# Fitting a nanobody to the nitrogen regulatory protein P-II

How can a binder grip a surface where small nonpolar patches sit among charges of both signs? That is the problem posed by this largely helical site on the nitrogen regulatory protein P-II from the Terrabacteria group. All structures and outcomes here are computed, and none has been measured.

Target sequence: MKKMTKIEIITRPEKLEALKEALNKIGVTGMTVTQVLGYGLQKGHREVYRGSEYTVNLVPKVKVEIVVCEVPVEKVIDTAKTVCRTGNVGDGKIFVYGIDNAVRIRTGEEGDSAIIDPADFHVLNS

Starting nanobody, the initial lead: QVQLQESGGGLVQAGGSLRLSCAASGNTSSINEMGWYRQAPGKEREFVAAILTNGISNYADSVKGRFTISRDNAKNTVYLQMNSLKPEDTAVYYCASNFEKYWGQGTQVTVSS

Co-folded model of the target and the binder:
């Protein structure tokens, strides 16, 4: 059974479309996107403002979650790092998780079979 | 180990163009990413552009539409085509690879008004 890895990318909302396109180019087709608020310090949002020296900002981010077994994890990480980088604080983070099992709800398929979808291109005839 | 050598810097009038080159040598099979950074006097080094071996690329907002990064896989060389240059683009330009692991010596770009 192929090792399954979940990759969670938290980054700037304006990077979402470029990230989607780049991940598709390397063979990632399934992803879940969630709009979130990131809690942390932001450069340029930290100007000294009349006694608010430790105010931590909630900043809009996107969270992109994907599970891979055939696409190399390093290729996903390199792609996300390249596309999402601005060089400034707030570029985001990537978290990598091992996945014990996956189950396709429709069919009950388990493991890597549940995350590989051959029907995307050819099985559309009925 | 990867060695990087920049070339193509120089003096140019505002509105003009330059093309920078960065030739990689050594363990070039280990290169997964190459990019360009720049540092103006008294400023922090800043990201300019980067490209993966498969052509996926990204640019700093300040250079989008004016600069183009490209690569020649056979020569292990990355190029930065710089058009519509502004005095603000004056800096030492550095090539880097493997997400800032290896660095070149830098090449001066000066844009006169």
């Amino acid at each position: 059974m192929k090792k399954m890895t979940k990759i969670e990318i938290i980054t700037r909302p304006e990077k979402l479309e470029a990230l989607k396109e780049a991940l598709n180019k390397i063979g990632v087709t399934g992803m879940t996107v969630t709009q979130v608020l990131g809690y942390g310090l932001q450069k340029g949002h930290r100007e000294v403002y009349r006694g608010s020296e430790y105010t931590v900002n909630l900043v809009p981010k996107v969270k992109v979650e994907i599970v891979v077994c055939e696409v190399p994890v390093e290729k996903v990480i390199d792609t996300a790092k390249t596309v999402c980088r601005t060089g400034n604080v707030g570029d985001g983070k990537i978290f990598v998780y091992g996945i014990d099992n996956a189950v396709r709800i429709r069919t009950g398929e388990e493991g890597d079979s549940a995350i590989i979808d051959p029907a995307d291109f050819h099985v559309l005839n009925s | 180990q990867v060695q990087l050598q920049e070339s193509g810097g120089g003096l140019v009038q505002a509105g003009g163009s330059l093309r920078l080159s960065c030739a990689a040598s050594g363990n070039t099979s280990s290169i997964n990413e190459m990019g360009w950074y720049r540092q103006a006097p008294g400023k922090e080094r800043e990201f300019v552009a980067a490209i993966l071996t498969n052509g996926i690329s990204n640019y700093a907002d300040s250079v989008k539409g004016r600069f183009t990064i490209s690569r020649d896989n056979a020569k292990n060389t990355v190029y930065l085509q710089m058009n519509s240059l502004k005095p603000e683009d004056t800096a030492v330009y550095y090539c880097a690879s493997n997400f800032e692991k290896y660095w070149g010596q830098g090449t001066q770009v000066t844009v006169s008004s």

Residues are numbered sequentially along each chain, without an antibody numbering scheme. Each round mutates the current lead and is judged against it.

## The helix faces opposite CDR3 and CDR2

Is F99->L predicted to strengthen the binder's hold? No, predicted binding is much weaker. In CDR3, F99 rests against the target's D78 and K81, whereas the leucine variant cannot be placed reliably. A flat ring may cover those side chains better than a smaller, branched group.

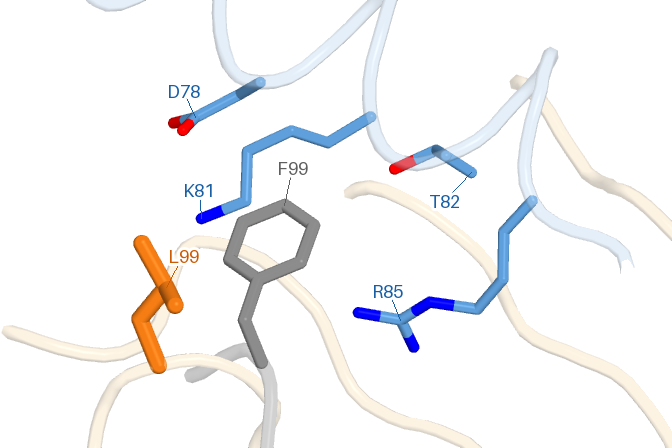
F99->L overlaid on the earlier pose near target D78, K81 and T82, with the old side chain gray, the new one orange and target residues blue. In every panel, a dashed line is a polar contact in that particular model; the description keeps to bonds found in a majority of the models.

Can I order L52->F without expecting to lose binding? No, predicted binding drops sharply. L52 in CDR2 nestles against the target's D78, T79 and T82. With phenylalanine the model finds no dependable arrangement, perhaps because the ring is too bulky.

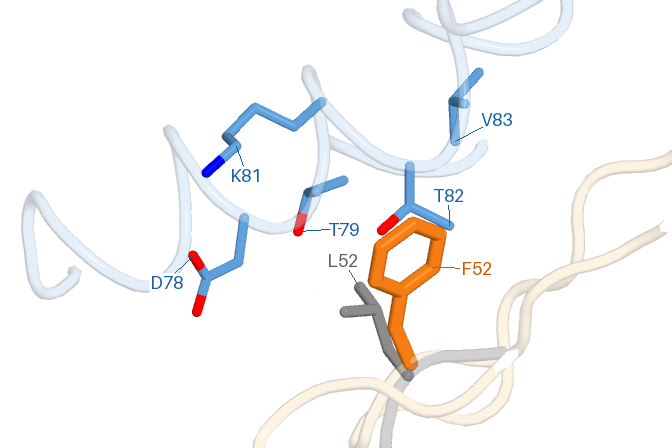
L52->F overlaid on the earlier pose near target D78, T79 and T82.

True or false: L52->Y strengthens predicted binding. False; it becomes far weaker. Tyrosine's hydroxyl could in principle bond to the aspartate and threonines that leucine touches, but the complex is again uncertain. Both results suggest too little room for a ring.

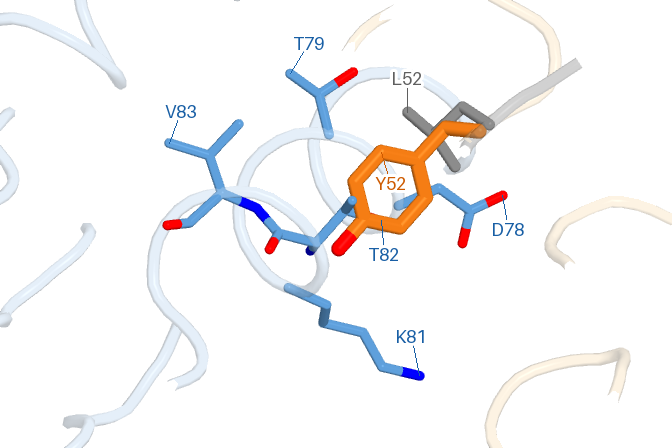
L52->Y overlaid on the earlier pose near target D78, T79 and T82.

Before I order I56->V, is it expected to hurt binding? Yes, predicted binding suffers. I56 in CDR2 touches the target's A22 and K25, while the shorter valine reaches only A22. The binder's F47 gains contact with target T86, apparently too little to compensate.

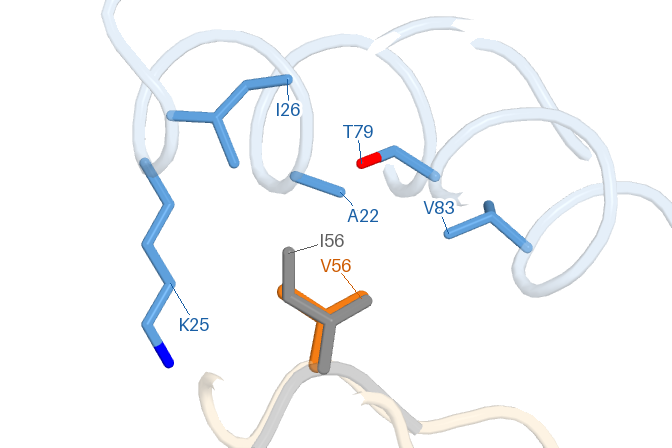
I56->V near target A22 and K25.

If I introduce A50->E, what happens to predicted binding? It decreases steeply. A50 in CDR2 only grazes the target's T82, and the glutamate variant has no trustworthy placement. Although target R85 offers an opposite charge nearby, the longer side chain may not fit.

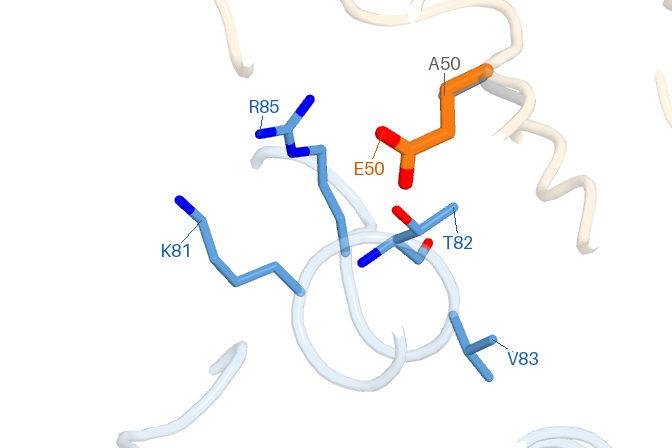
A50->E overlaid on the earlier pose near target T82 and R85.

Does F99->Y reduce predicted affinity? Yes, greatly. The ring that lay against target D78 and K81 gains only a hydroxyl, yet the binding geometry becomes uncertain. Taken with the leucine result, this suggests a close fit to phenylalanine's shape.

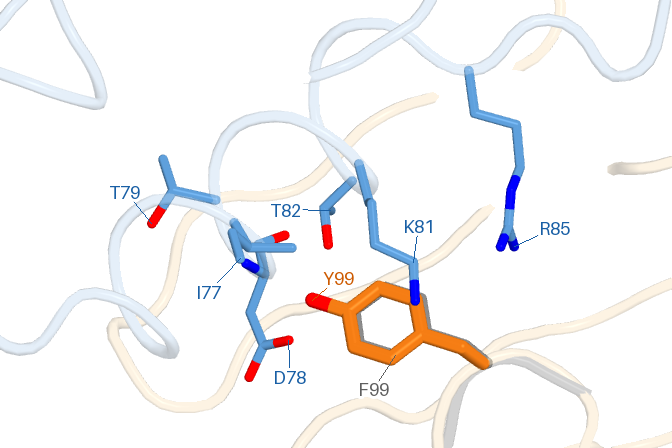
F99->Y overlaid on the earlier pose near target D78 and K81.

Does A50->L tighten the modelled grip? No, it loosens it greatly. Alanine's light touch on target T82 gives way to a complex that cannot be modelled with confidence. Leucine is uncharged, so size is the likelier problem it shares with glutamate.

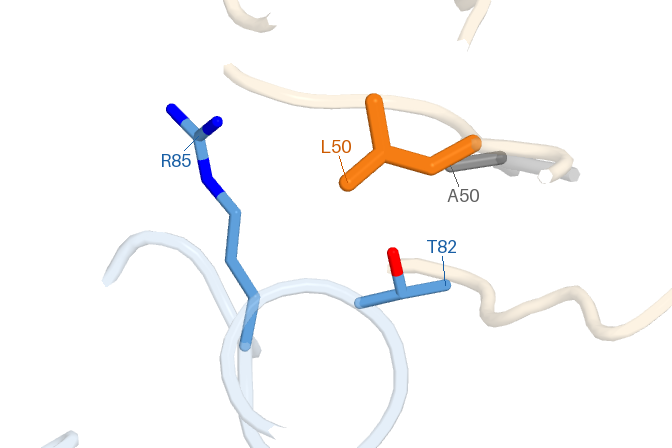
A50->L near target T82 and R85.

Can I order G55->Y and expect to keep binding? Yes, predicted binding improves, and this becomes the current lead. Both glycine and tyrosine at this CDR2 position merely brush the target's K25, so the contacts do not explain the gain. Replacing a flexible glycine might steady the loop.

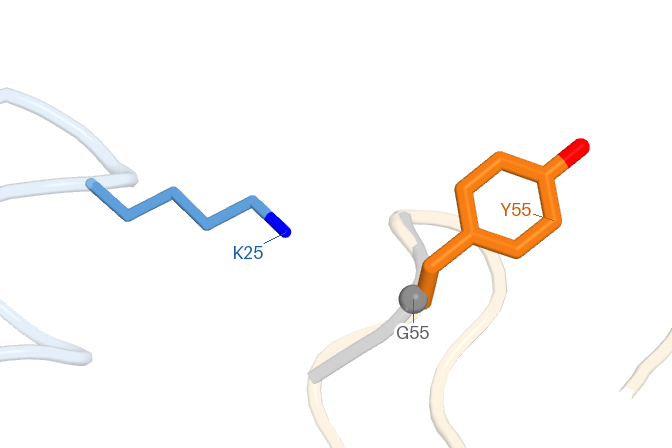
G55->Y beside target K25.

## Around the target's D78, T82 and R85

True or false: N32->F strengthens predicted binding. False; it weakens markedly. N32 in CDR1 forms a hydrogen bond with the target's D78. Phenylalanine cannot supply that bond, and the variant has no reliable placement, suggesting that this acidic patch needs a polar partner.

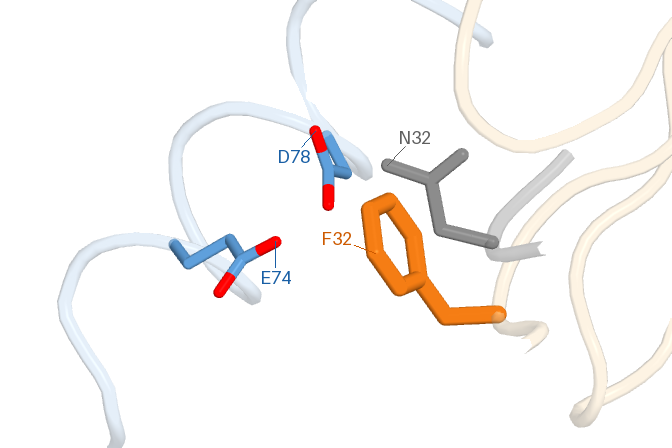
N32->F near target E74 and D78.

Before I order A50->M, is it expected to hurt binding? Yes, predicted binding declines. Methionine presses against target T82 and R85, reaching further than alanine, but the binder's framework Y37 loses its hydrogen bond to R85. This flexible side chain may squeeze in at a neighbor's expense.

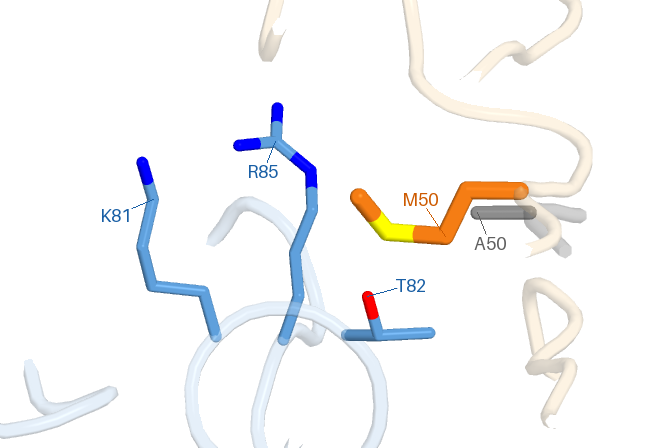
A50->M near target T82 and R85.

If I introduce E33->Q, what happens to predicted binding? It falls a long way. E33 in CDR1 forms a salt bridge with target R85 in the starting design, though it only skims T82 and R85 in the current lead. Glutamine leaves the complex uncertain, so the negative charge may matter even without close contact.

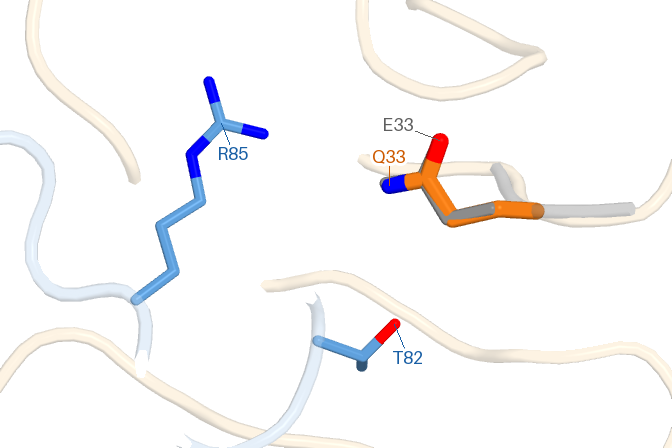
E33->Q overlaid on the earlier pose near target T82 and R85.

Does N58->H reduce predicted affinity? Yes, severely. N58 in CDR2 hydrogen bonds to the target backbone at T82, V83 and R85, and lies against T82 and V83. The histidine variant finds no dependable position. Backbone bonds demand precise geometry, which a ring probably cannot copy from a small amide.

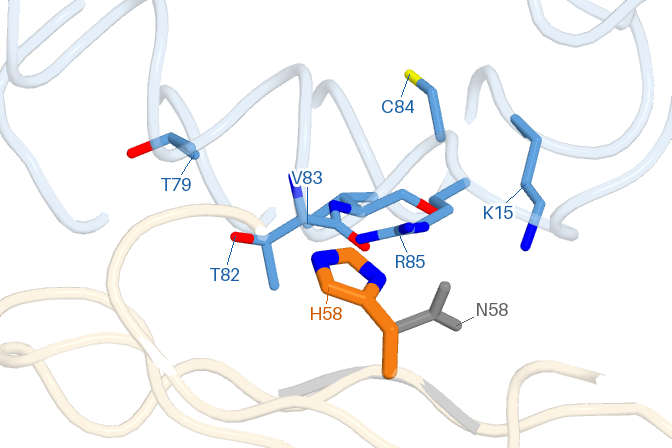
N58->H overlaid on the earlier pose near target T82, V83 and R85.

Is N32->K predicted to strengthen the binder's hold? Yes, and it joins G55->Y in the current lead. Asparagine's hydrogen bond to target D78 is replaced by salt bridges to both E74 and D78, along with packing against D78. A long, positive side chain appears well matched to this acidic patch.

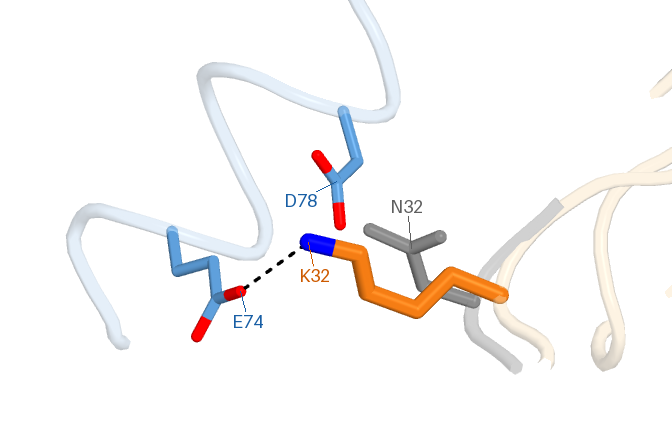
N32->K near target E74 and D78.

## Near the target's K25 and R85

Can I order Y55->R without expecting to lose binding? No, predicted binding drops sharply. Tyrosine lightly touches target K25, while arginine keeps no lasting target contact, although the binder's K32 gains packing against target E74. Repulsion from K25 is plausible, but the contacts leave the size of the loss unexplained.

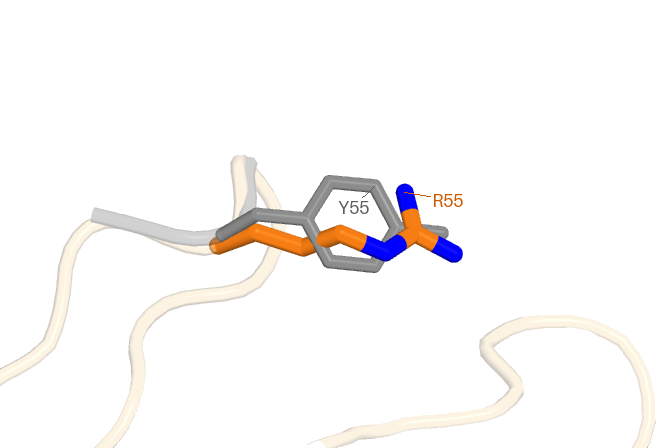
Y55->R, with no target residue close enough to be drawn.

True or false: E100->Q strengthens predicted binding. True, it improves, and the mutation enters the current lead. E100 in CDR3 packs against target R85 and forms a salt bridge with it, whereas glutamine scarcely reaches it. The binder's E33 regains its own bridge to R85, while K32 loses its bridge to target E74 and Y37 loses packing against R85. The two glutamates may have been competing for one arginine, with E33 the better placed partner.

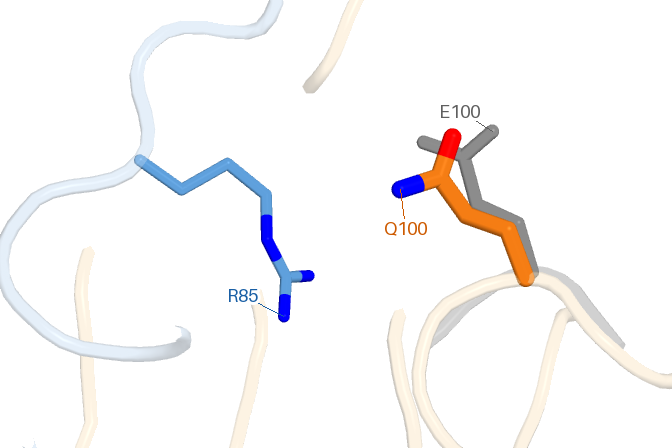
E100->Q beside target R85.

Before I order I56->L, is it expected to hurt binding? Yes, predicted binding suffers. Leucine keeps target A22 and adds T79, T82 and V83, but gives up K25. The binder's K32 regains its bridge to target E74, while L52 loses contact with T79. Valine also let go of K25, so that contact may be worth more than the added packing.

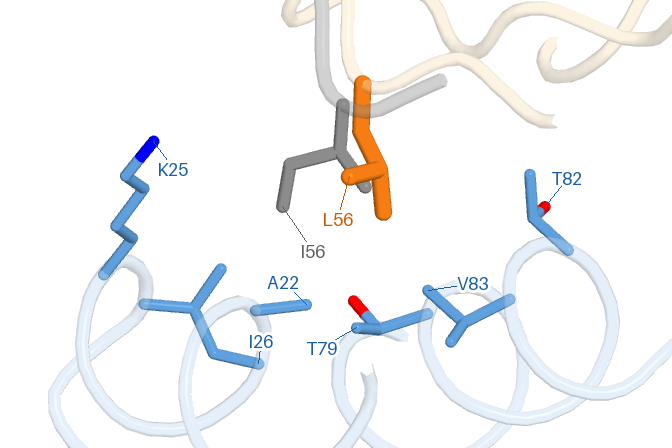
I56->L near target A22, K25, T79, T82 and V83.

## What this target wants

The best design carries N32->K + G55->Y + E100->Q. It is predicted to bind far better than the starting nanobody, with a confidently modelled interface.

Final sequence: QVQLQESGGGLVQAGGSLRLSCAASGNTSSIKEMGWYRQAPGKEREFVAAILTNYISNYADSVKGRFTISRDNAKNTVYLQMNSLKPEDTAVYYCASNFQKYWGQGTQVTVSS

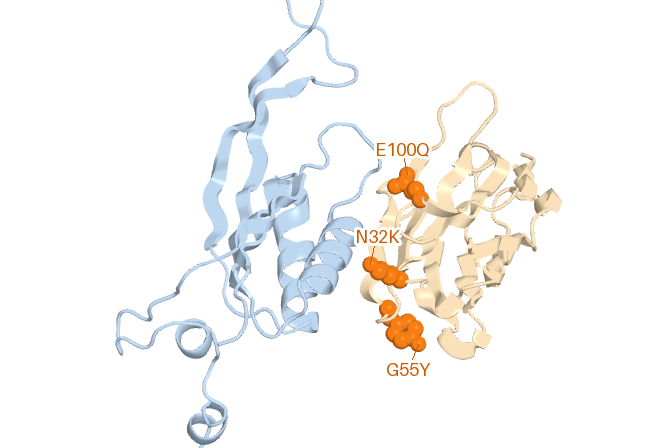
The final complex, with the target pale blue, the binder pale orange and the side chains that differ from the start shown as orange spheres.

The predictions favor closely fitted nonpolar side chains against the helices: binder F99 on target D78 and K81, L52 on D78, T79 and T82, and I56 on A22 and K25. They also favor a small alanine at binder position 50 and, for less clear reasons, tyrosine at 55.

Among polar contacts, they favor binder K32 opposite target D78, and the compact amide of N58 bonding to the target backbone at T82, V83 and R85. Target R85 is best served by a salt bridge from binder E33 and a hydrogen bond from Y37, with neutral glutamine at 100. In the final model, binder F47 also rests on target R85 and T86, E44 pairs with target K43, and N58 bonds to target K15. Binder K64 remains near the like charge of K15, but none of these three framework positions was varied.

In the binder, the predictions advise against larger residues at 50, rings at 32, 52 or 58, arginine at 55, neutralizing E33, and even conservative swaps of I56 or F99. Extra contacts offer little promise here when they displace existing ones.